The target is a bacterial glycosyl transferase family 28 C-terminal domain-containing protein: MIFVCVGSRKFQFNRLIEKIDELVGAGFIKDEVFAQTAATTYIPKYIESKPYLSSDEFRLYQSRADLIITHGGTGAMLGALKLGKQVIAVPRLFKYGEHSDDHQTQVAGVLENQGYLRCVLDVDELLETIERLEKNPIEKKYTNPSQVVSIIEQFIMKGS

The starting binder is a nanobody (VHH): QVQLQESGGGLVQAGGSLRLSCAASGSSFKLNEVGWYRQAPGKQRELLASIDLDGDTIYADSVKDRFTISRDNAKNTVYLQINSLKPEDTAVYYCNSHDGRTFVRRRTYWGQGTQVTVSS

Computed backbone of the complex, before any changes:
Amino acid sequence: MIFVCVGSRKFQFNRLIEKIDELVGAGFIKDEVFAQTAATTYIPKYIESKPYLSSDEFRLYQSRADLIITHGGTGAMLGALKLGKQVIAVPRLFKYGEHSDDHQTQVAGVLENQGYLRCVLDVDELLETIERLEKNPIEKKYTNPSQVVSIIEQFIMKGS
Amino acid sequence: QVQLQESGGGLVQAGGSLRLSCAASGSSFKLNEVGWYRQAPGKQRELLASIDLDGDTIYADSVKDRFTISRDNAKNTVYLQINSLKPEDTAVYYCNSHDGRTFVRRRTYWGQGTQVTVSS
């Protein structure tokens, strides 16, 4: 299955949820999709969704997923990588009212540059990114979490 | 065409047990990973448990002490044993599986559901 998670309870992520729902509705994605939607105001027509998940529900969907499409939250991205999942990060962007700043692009960019995941800034590239990942799965394993956390912490401390 | 069929539902008193079955009806389709779900009236469908081809299982915490998922590959069947049933377990129970492809090419197949009704 594909698990979509958007993290923040305060901000909508209509851009991501609507794109995924459109891809399922048009028949481009035929797998089961479940989405955690938080404050998203778009109401899906084709995918199953829930605004808020308990920690158990979130863990259950993460564990079942083959692909996790997540916002650019550090905890969400690293949690998915610890489970050995294929990950696409779609950072929340200030210009779309999705976050108070663009800091998620920086953390997601670090993890993509290290070869752990794919980062998608424009959701119109999402289907092509999923297809590329299907053909050429990421093989790099998240096996040294303390080293990766240190790189991210140095980045956060430097830019704060 | 792949069709999944749930069976083993029915009316049961609180504290009772049922064994639900998930099978591919009239097909050469081999069950892959199977997920069991339920949907109560007016509620969203929820994932309860899954089992992969190797027999590795995942459970929702709310049911892990009462529900057991298992598979018999020789019979091409997956079971959900549901014990110590409560009125709040009343729902339509669904299974799904897939064709073993990945991501956008994967096709997921659902059954029509089996009703479980638990009387107090």
């Amino acid at each position: 299955m594909i698990f979509v998670c958007v993290g923040s309870r305060k901000f909508q992520f209509n851009r991501l949820i609507e794109k995924i729902d459109e891809l399922v509705g048009a028949g481009f994605i035929k797998d089961e999709v479940f989405a955690q939607t938080a404050a998203t105001t778009y109401i899906p027509k084709y995918i199953e969704s829930k605004p808020y998940l308990s920690s158990d529900e979130f863990r259950l969907y993460q564990s079942r997923a083959d692909l996790i499409i997540t916002h650019g939250g550090t905890g969400a991205m690293l949690g998915a990588l610890k489970l050995g999942k294929q990950v696409i990060a779609v950072p929340r962007l200030f210009k779309y009212g999705e976050h108070s700043d663009d800091h998620q692009t920086q953390v997601a960019g670090v993890l993509e540059n290290q070869g752990y995941l794919r980062c998608v800034l424009d959701v119109d590239e999402l289907l092509e990114t999923i297809e590329r990942l299907e053909k050429n799965p990421i093989e790099k394993k998240y096996t040294n979490p303390s080293q990766v956390v240190s790189i991210i912490e140095q980045f956060i401390m430097k830019g704060s | 065409q792949v069709q999944l069929q749930e069976s083993g539902g029915g009316l049961v008193q609180a504290g009772g047990s049922l064994r639900l079955s998930c099978a591919a009806s009239g097909s050469s389709f081999k069950l892959n990973e199977v997920g069991w779900y339920r949907q109560a009236p007016g509620k969203q469908r929820e994932l309860l448990a899954s089992i992969d081809l190797d027999g590795d299982t995942i459970y929702a915490d709310s049911v892990k002490d009462r529900f057991t998922i298992s598979r018999d590959n020789a019979k091409n069947t997956v079971y959900l044993q549901i014990n110590s049933l409560k009125p709040e377990d009343t729902a339509v129970y669904y299974c799904n599986s897939h064709d073993g492809r990945t991501f956008v090419r994967r096709r997921t197949y659902w059954g029509q559901g089996t009703q479980v009704t638990v009387s107090s």

The site spans the target's loop at Lys30 to Glu32, a strand around Glu48, the helix from Asp56 to Arg64, nearby Asp66 and Leu67, and a second helix at Ile130 to Glu134. Numbering runs sequentially along each chain rather than by an antibody scheme. Every structure and every verdict on binding comes from a computed interface, with nothing measured.

## Position 105

The binder's Arg105, in CDR3, rests against target Glu134 and forms a salt bridge with it. What does R105N do?

Predicted binding is about the same, so the starting sequence remains the working design. Asn105 lies against Glu134 and hydrogen bonds to it, while binder Val104 gains contact with target Glu131. A neutral polar contact seems to serve as well as the charged one.

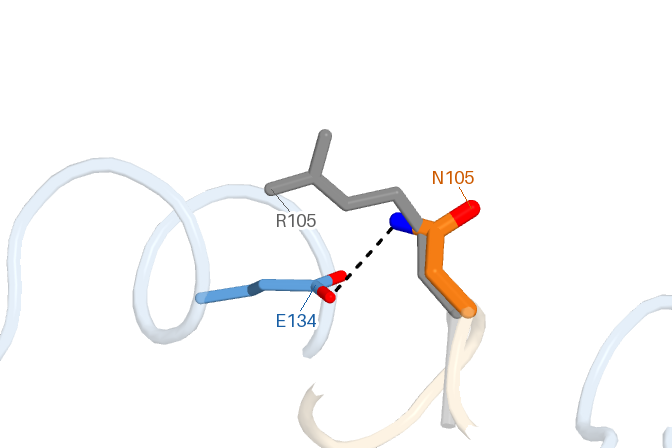
R105N beside target Glu134, with the old side chain gray, the new one orange and the target blue. Here and below, any dashes link polar atoms that lie close in one sampled model; a bond that most other predictions lack is treated as absent in the text.

## Position 96

The binder's Asn96, at the base of CDR3, hydrogen bonds to target Glu32 and Arg64. How does N96S fare?

It comes out far behind in the prediction, with no reliable placement on the target. Serine can also hydrogen bond, but is probably too short to link the two charged side chains.

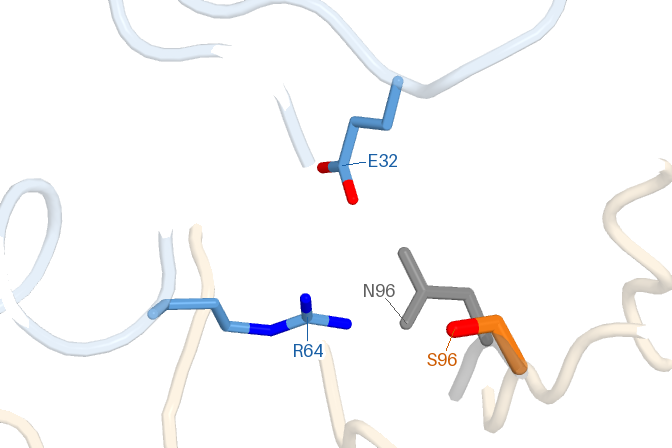
N96S with target Glu32 and Arg64.

## Position 96 again

N96Q keeps the amide group that Asn96 offers target Glu32 and Arg64, on a side chain one carbon longer. What follows?

This variant is a much poorer predicted binder, and its position is uncertain. Since both a shorter and a longer residue lose, the site likely depends on asparagine's particular reach. Asn96 stays.

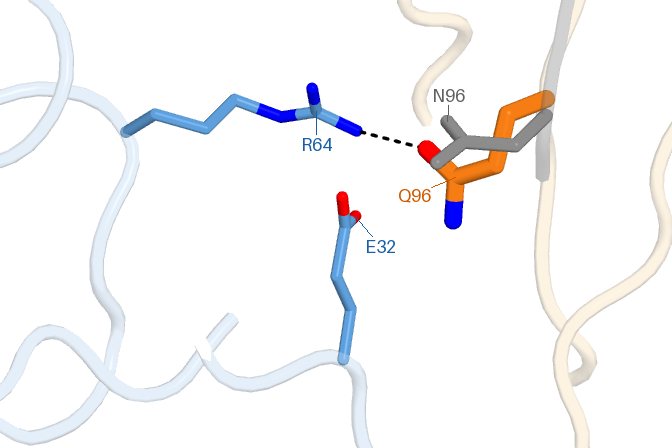
N96Q with target Glu32 and Arg64.

## Position 98

His98, in the binder's CDR3, has no consistent contact with the target. What is the effect of H98Y?

The replacement is expected to enhance affinity and joins the working design. Tyr98 lies against target Glu32 and Arg64 and hydrogen bonds to both, plausibly because its longer, hydroxyl-tipped side chain reaches where histidine does not. Binder Val104 also gains a backbone hydrogen bond with target Lys30, while binder Glu33 stops packing against Arg64 and binder Thr108 loses its bond to target Asp31.

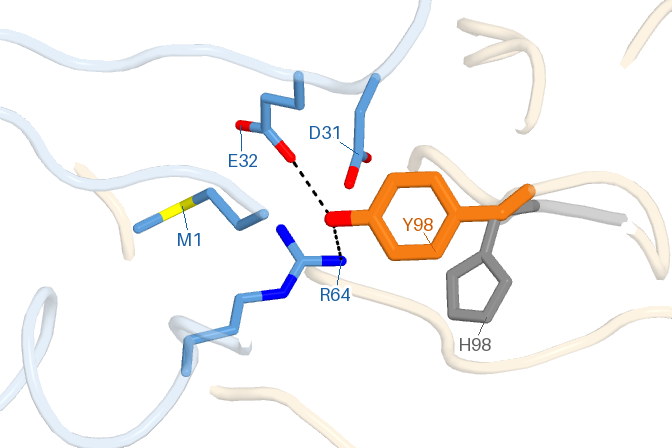
H98Y among target Met1, Asp31, Glu32 and Arg64.

## Position 104

Val104 in CDR3 nestles against target Ile29 and Ile130, and its backbone bonds to that of target Lys30. What happens with V104A?

The predicted effect is strongly negative, and valine is retained. No dependable binding mode emerges. Alanine offers less hydrophobic surface, which the loop may need while its other residues are as they are here.

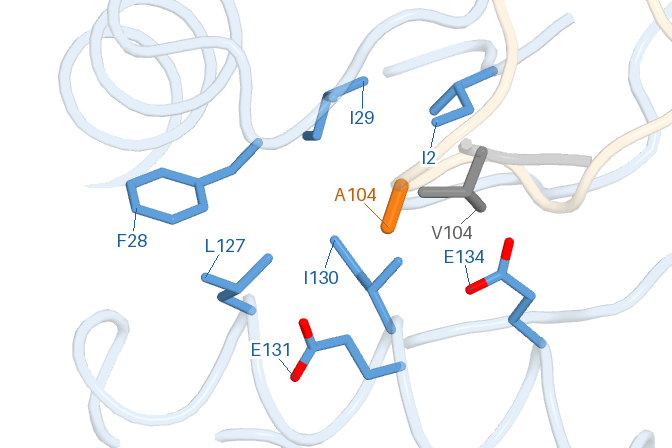
V104A overlaid on the earlier design's pose, near target Phe28, Ile29, Ile130 and Glu134.

## Position 108

Thr108 in CDR3 touches target Glu32 and hydrogen bonds to its backbone. How does T108W compare?

It is a far poorer predicted binder, lacking a well-defined pose, and is set aside. The bulky indole may not fit where CDR3 runs close alongside the target's loop.

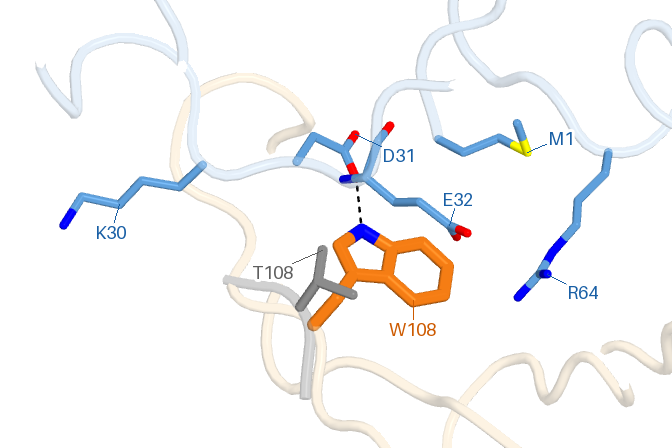
T108W with target Met1, Lys30, Asp31, Glu32 and Arg64.

## Position 59

Tyr59 in CDR2 hydrogen bonds through its backbone to target Arg59. Does Y59E change the prediction?

Hardly at all, and the working design keeps tyrosine. Glu59 makes the same backbone bond, which probably explains the tolerance, and gains no salt bridge. Binder Ile58 loses contact with target Arg64, and binder Arg105 loses a backbone bond to target Glu134, at no evident cost.

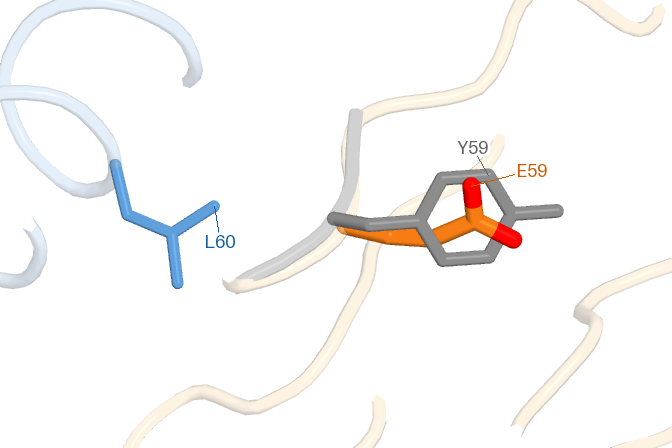
Y59E beside target Leu60.

## Position 107

Arg107 in CDR3 lies against target Lys30, bringing like charges close together. What does R107I bring?

It is expected to reduce affinity sharply, so arginine stays. The variant cannot be placed with confidence, and the contacts do not explain why removing an apparent repulsion costs so much. Branched isoleucine may alter the loop's shape.

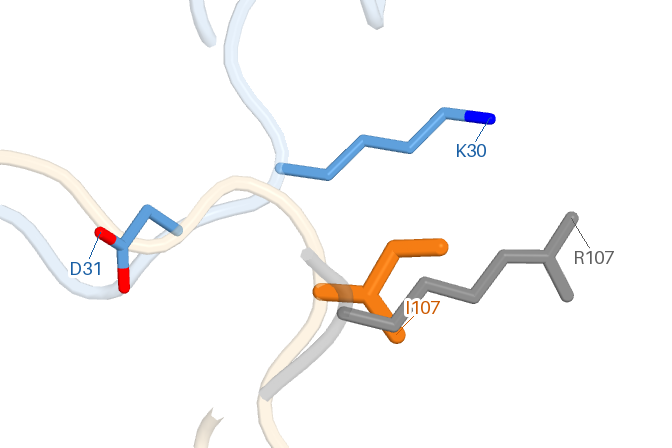
R107I overlaid on the earlier design's pose, with target Lys30 and Asp31.

## Position 98 again

The binder's Tyr98 touches and hydrogen bonds to target Glu32 and Arg64. Where does Y98R land?

Far behind in the prediction, with no trustworthy pose. Arginine could in principle pair with Glu32, but it would bring a positive charge near Arg64 and give up the ring, either of which may be responsible. Tyr98 remains.

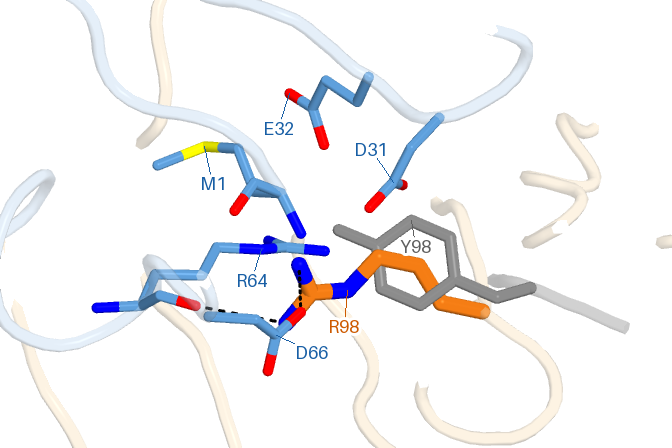
Y98R among target Asp31, Glu32, Arg64 and Asp66.

## Position 102

Thr102 in CDR3 sits against target Glu134 and hydrogen bonds to it. What comes of T102K?

The predicted effect is large and negative, and the replacement is dropped. Although lysine complements glutamate in charge, the complex is no longer modelled reliably. A long side chain may be hard to accommodate in this part of the loop.

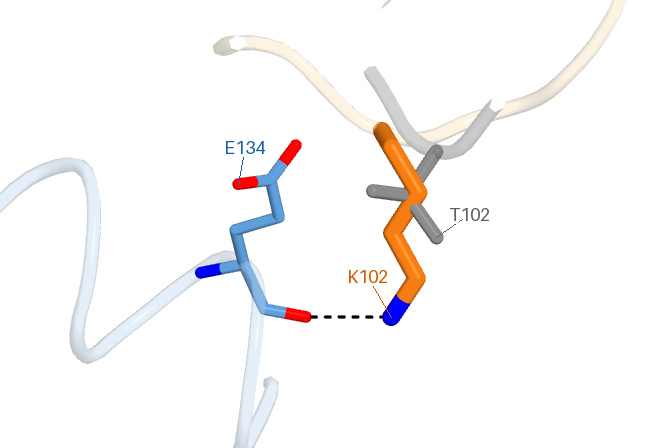
T102K beside target Glu134.

## Position 50

Ser50 in CDR2 contacts target Arg64. What does the extra methyl group of S50T do?

The prediction is essentially level, and serine stays. Thr50 still meets Arg64, although binder Ile58 no longer does. There appears to be room for the methyl group but little to gain from it.

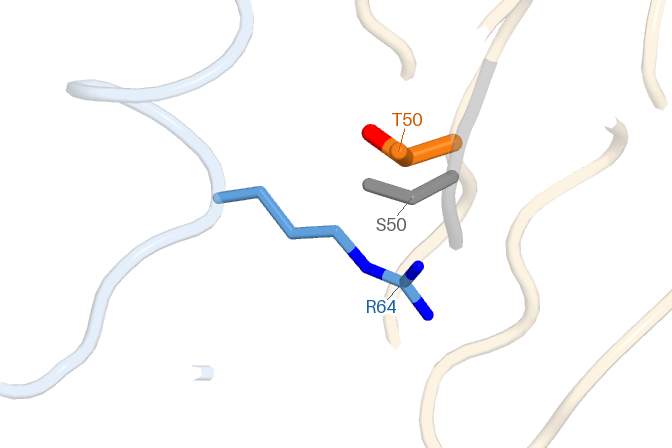
S50T beside target Arg64.

## Position 103

Phe103 in CDR3 lies against target Asp66, Leu67, Leu133 and Glu134. How does F103M perform?

It is a much poorer predicted binder, without a settled pose, and is not kept. Methionine is also hydrophobic, but its flexible chain probably covers this patch less well than a broad, rigid ring.

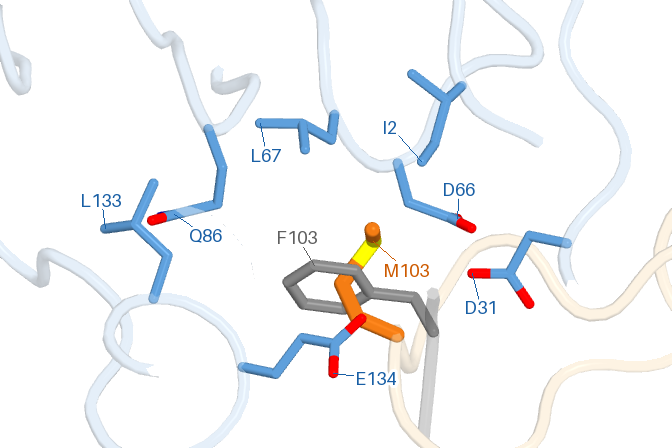
F103M among target Asp66, Leu67, Gln86, Leu133 and Glu134.

## Position 102 again

T102G removes the side chain of binder Thr102, a residue that touches and hydrogen bonds to target Glu134. What is the result?

The variant comes out ahead in the prediction and becomes the working design. Gly102 only grazes target Asp31 and Glu134, but the backbone of binder Phe103 gains a hydrogen bond to Glu134. Glycine's small size and flexibility may let the loop settle better, which would also fit the loss with lysine.

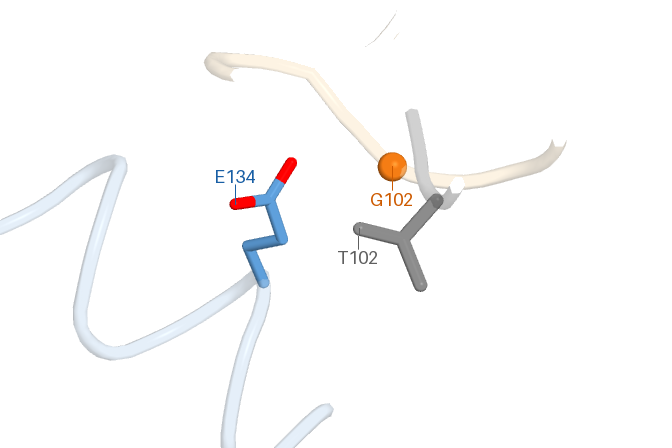
T102G beside target Glu134.

## Positions 35 and 107

Gly35 in CDR1 only brushes target Arg64, while Arg107 in CDR3 leans on target Lys30. What does G35N+R107N do?

The pair is expected to reduce affinity greatly, and neither replacement is kept. Asn35 hydrogen bonds to Arg64, while Asn107 scarcely reaches Lys30. Binder Arg45 and Val104 gain packing against target Glu48 and Ile29, respectively. Along the target's helix, however, binder Tyr37 loses its bond to Arg64, Ile58 its contact with Leu60, and Tyr59 its bond to Arg59. Asn35 may disturb that face, or the loss of Arg107 may matter, as R107I suggests; this variant cannot separate the two.

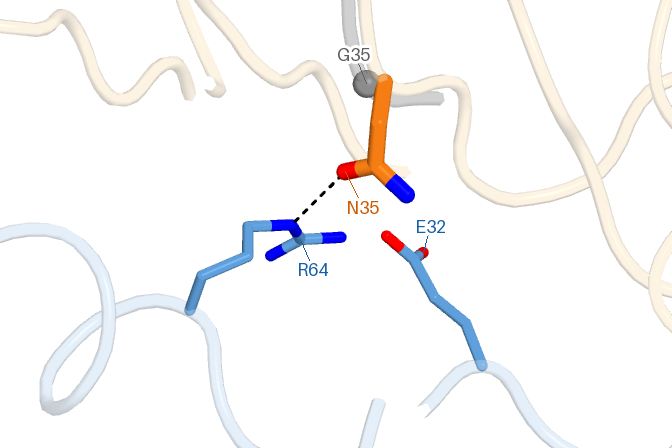
G35N with target Glu32 and Arg64.

## Positions 104 and 108

Binder Val104 now touches target Ile130, Glu131 and Glu134, with backbone bonds to Lys30 and Glu134. Binder Thr108 touches target Glu32 and bonds to the backbones of Lys30 and Glu32. How does V104A+T108V fare?

It is a better predicted binder, and both replacements enter the working design. Ala104 gives up valine's packing but keeps the backbone bonds. Val108 rests against target Asp31 and Glu32 and pairs backbone to backbone with Lys30.

V104A alone loses heavily in the earlier design, so context evidently matters. Val108, the Gly102 acquired since, or both may seat the loop so that alanine suffices. Neither new replacement can be credited separately.

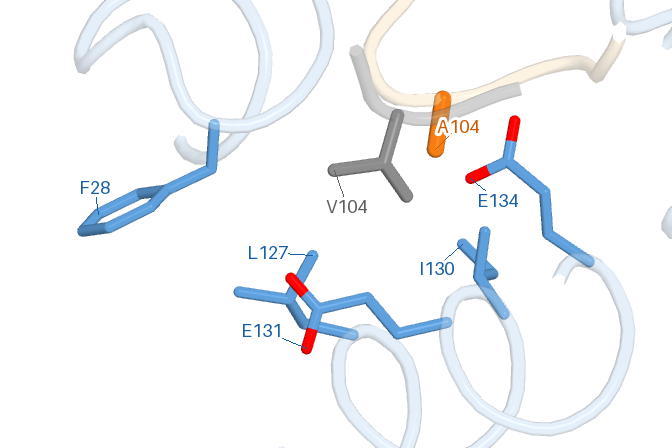
V104A near target Phe28, Leu127, Ile130, Glu131 and Glu134.

## Position 106

Arg106 in CDR3 forms salt bridges with target Asp31 and Asp66, and also meets Asp31 through packing and a backbone bond. What follows from R106N?

The variant falls far behind in the prediction and has no convincing pose. Short, neutral asparagine cannot form those salt bridges, which likely anchor the loop. Arg106 is retained.

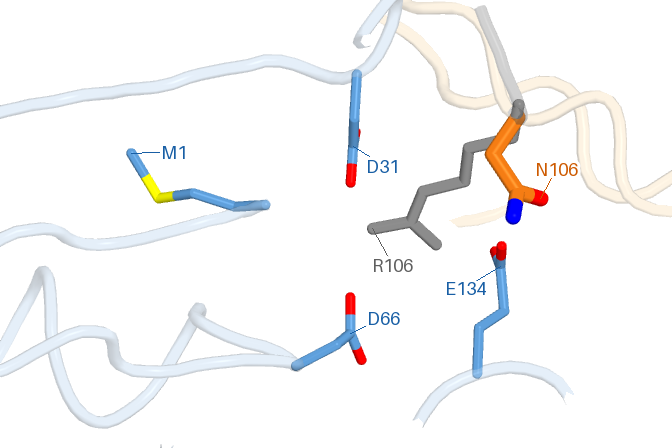
R106N overlaid on the earlier design's pose, with target Met1, Asp31, Asp66 and Glu134.

## Methionine at position 98

Binder Tyr98 hydrogen bonds to target Glu32 and Arg64 and rests on Glu32. What is expected of Y98M?

A steep reduction in predicted affinity, with the binding mode left uncertain, so tyrosine stays. Methionine has neither ring nor hydroxyl. As histidine and arginine also trail tyrosine, the site seems to favor the two features together.

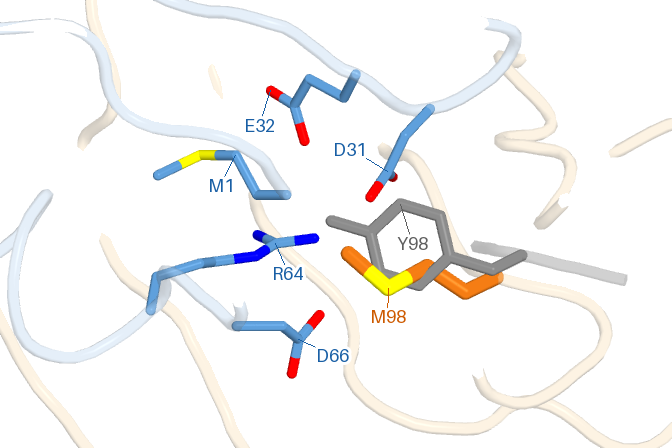
Y98M among target Asp31, Glu32, Arg64 and Asp66.

## Position 103 again

Binder Phe103 now contacts target Asp66, Leu67, Gln86, Ile130, Leu133 and Glu134, and its backbone bonds to Glu134. What does F103P do?

The predicted effect is strongly negative, no reliable complex emerges, and phenylalanine is kept. Proline removes the aromatic ring, restricts the backbone and lacks an amide hydrogen to donate; any of these could contribute.

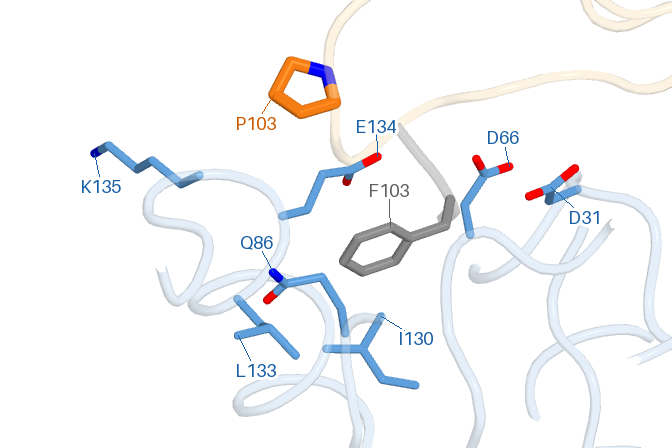
F103P overlaid on the earlier design's pose, near target Asp66, Gln86, Ile130, Leu133 and Glu134.

## What the predictions favor

The best design carries H98Y+T102G+V104A+T108V and is a far better predicted binder than the start, with a confidently modelled interface: QVQLQESGGGLVQAGGSLRLSCAASGSSFKLNEVGWYRQAPGKQRELLASIDLDGDTIYADSVKDRFTISRDNAKNTVYLQINSLKPEDTAVYYCNSYDGRGFARRRVYWGQGTQVTVSS

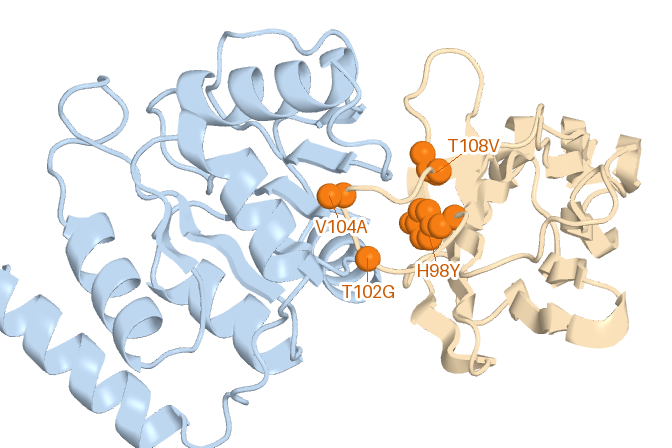
The final complex, with the target pale blue, the binder pale orange and side chains that differ from the start as orange spheres.

The predictions favor a binder that meets target Glu32 and Arg64 with neutral hydrogen-bonding side chains of suitable reach: Asn96 and Tyr98, alongside framework Tyr37. They also favor aromatic Phe103 against the patch around target Leu67 and Leu133, and positively charged Arg106 at target Asp31 and Asp66. Binder Leu47, Ile58 and Asp61 engage the helix from Asp56 to Arg64, though no variant tests them.

Elsewhere in CDR3, the preferred residues are compact and accompany backbone bonds to target Lys30 and Glu134: glycine at 102, and alanine at 104 in combination with that glycine and valine at 108. Binder positions 50, 59 and 105 tolerate the replacements tried, without predicted gain.

The predictions argue against changing the length of Asn96, giving up the rings at 98 or 103, placing long or bulky residues at 102 or 108, and removing the arginine at 106 or 107. A neighboring charge alone is a poor guide here: both adding lysine beside target Glu134 and removing arginine beside target Lys30 are expected to reduce affinity sharply.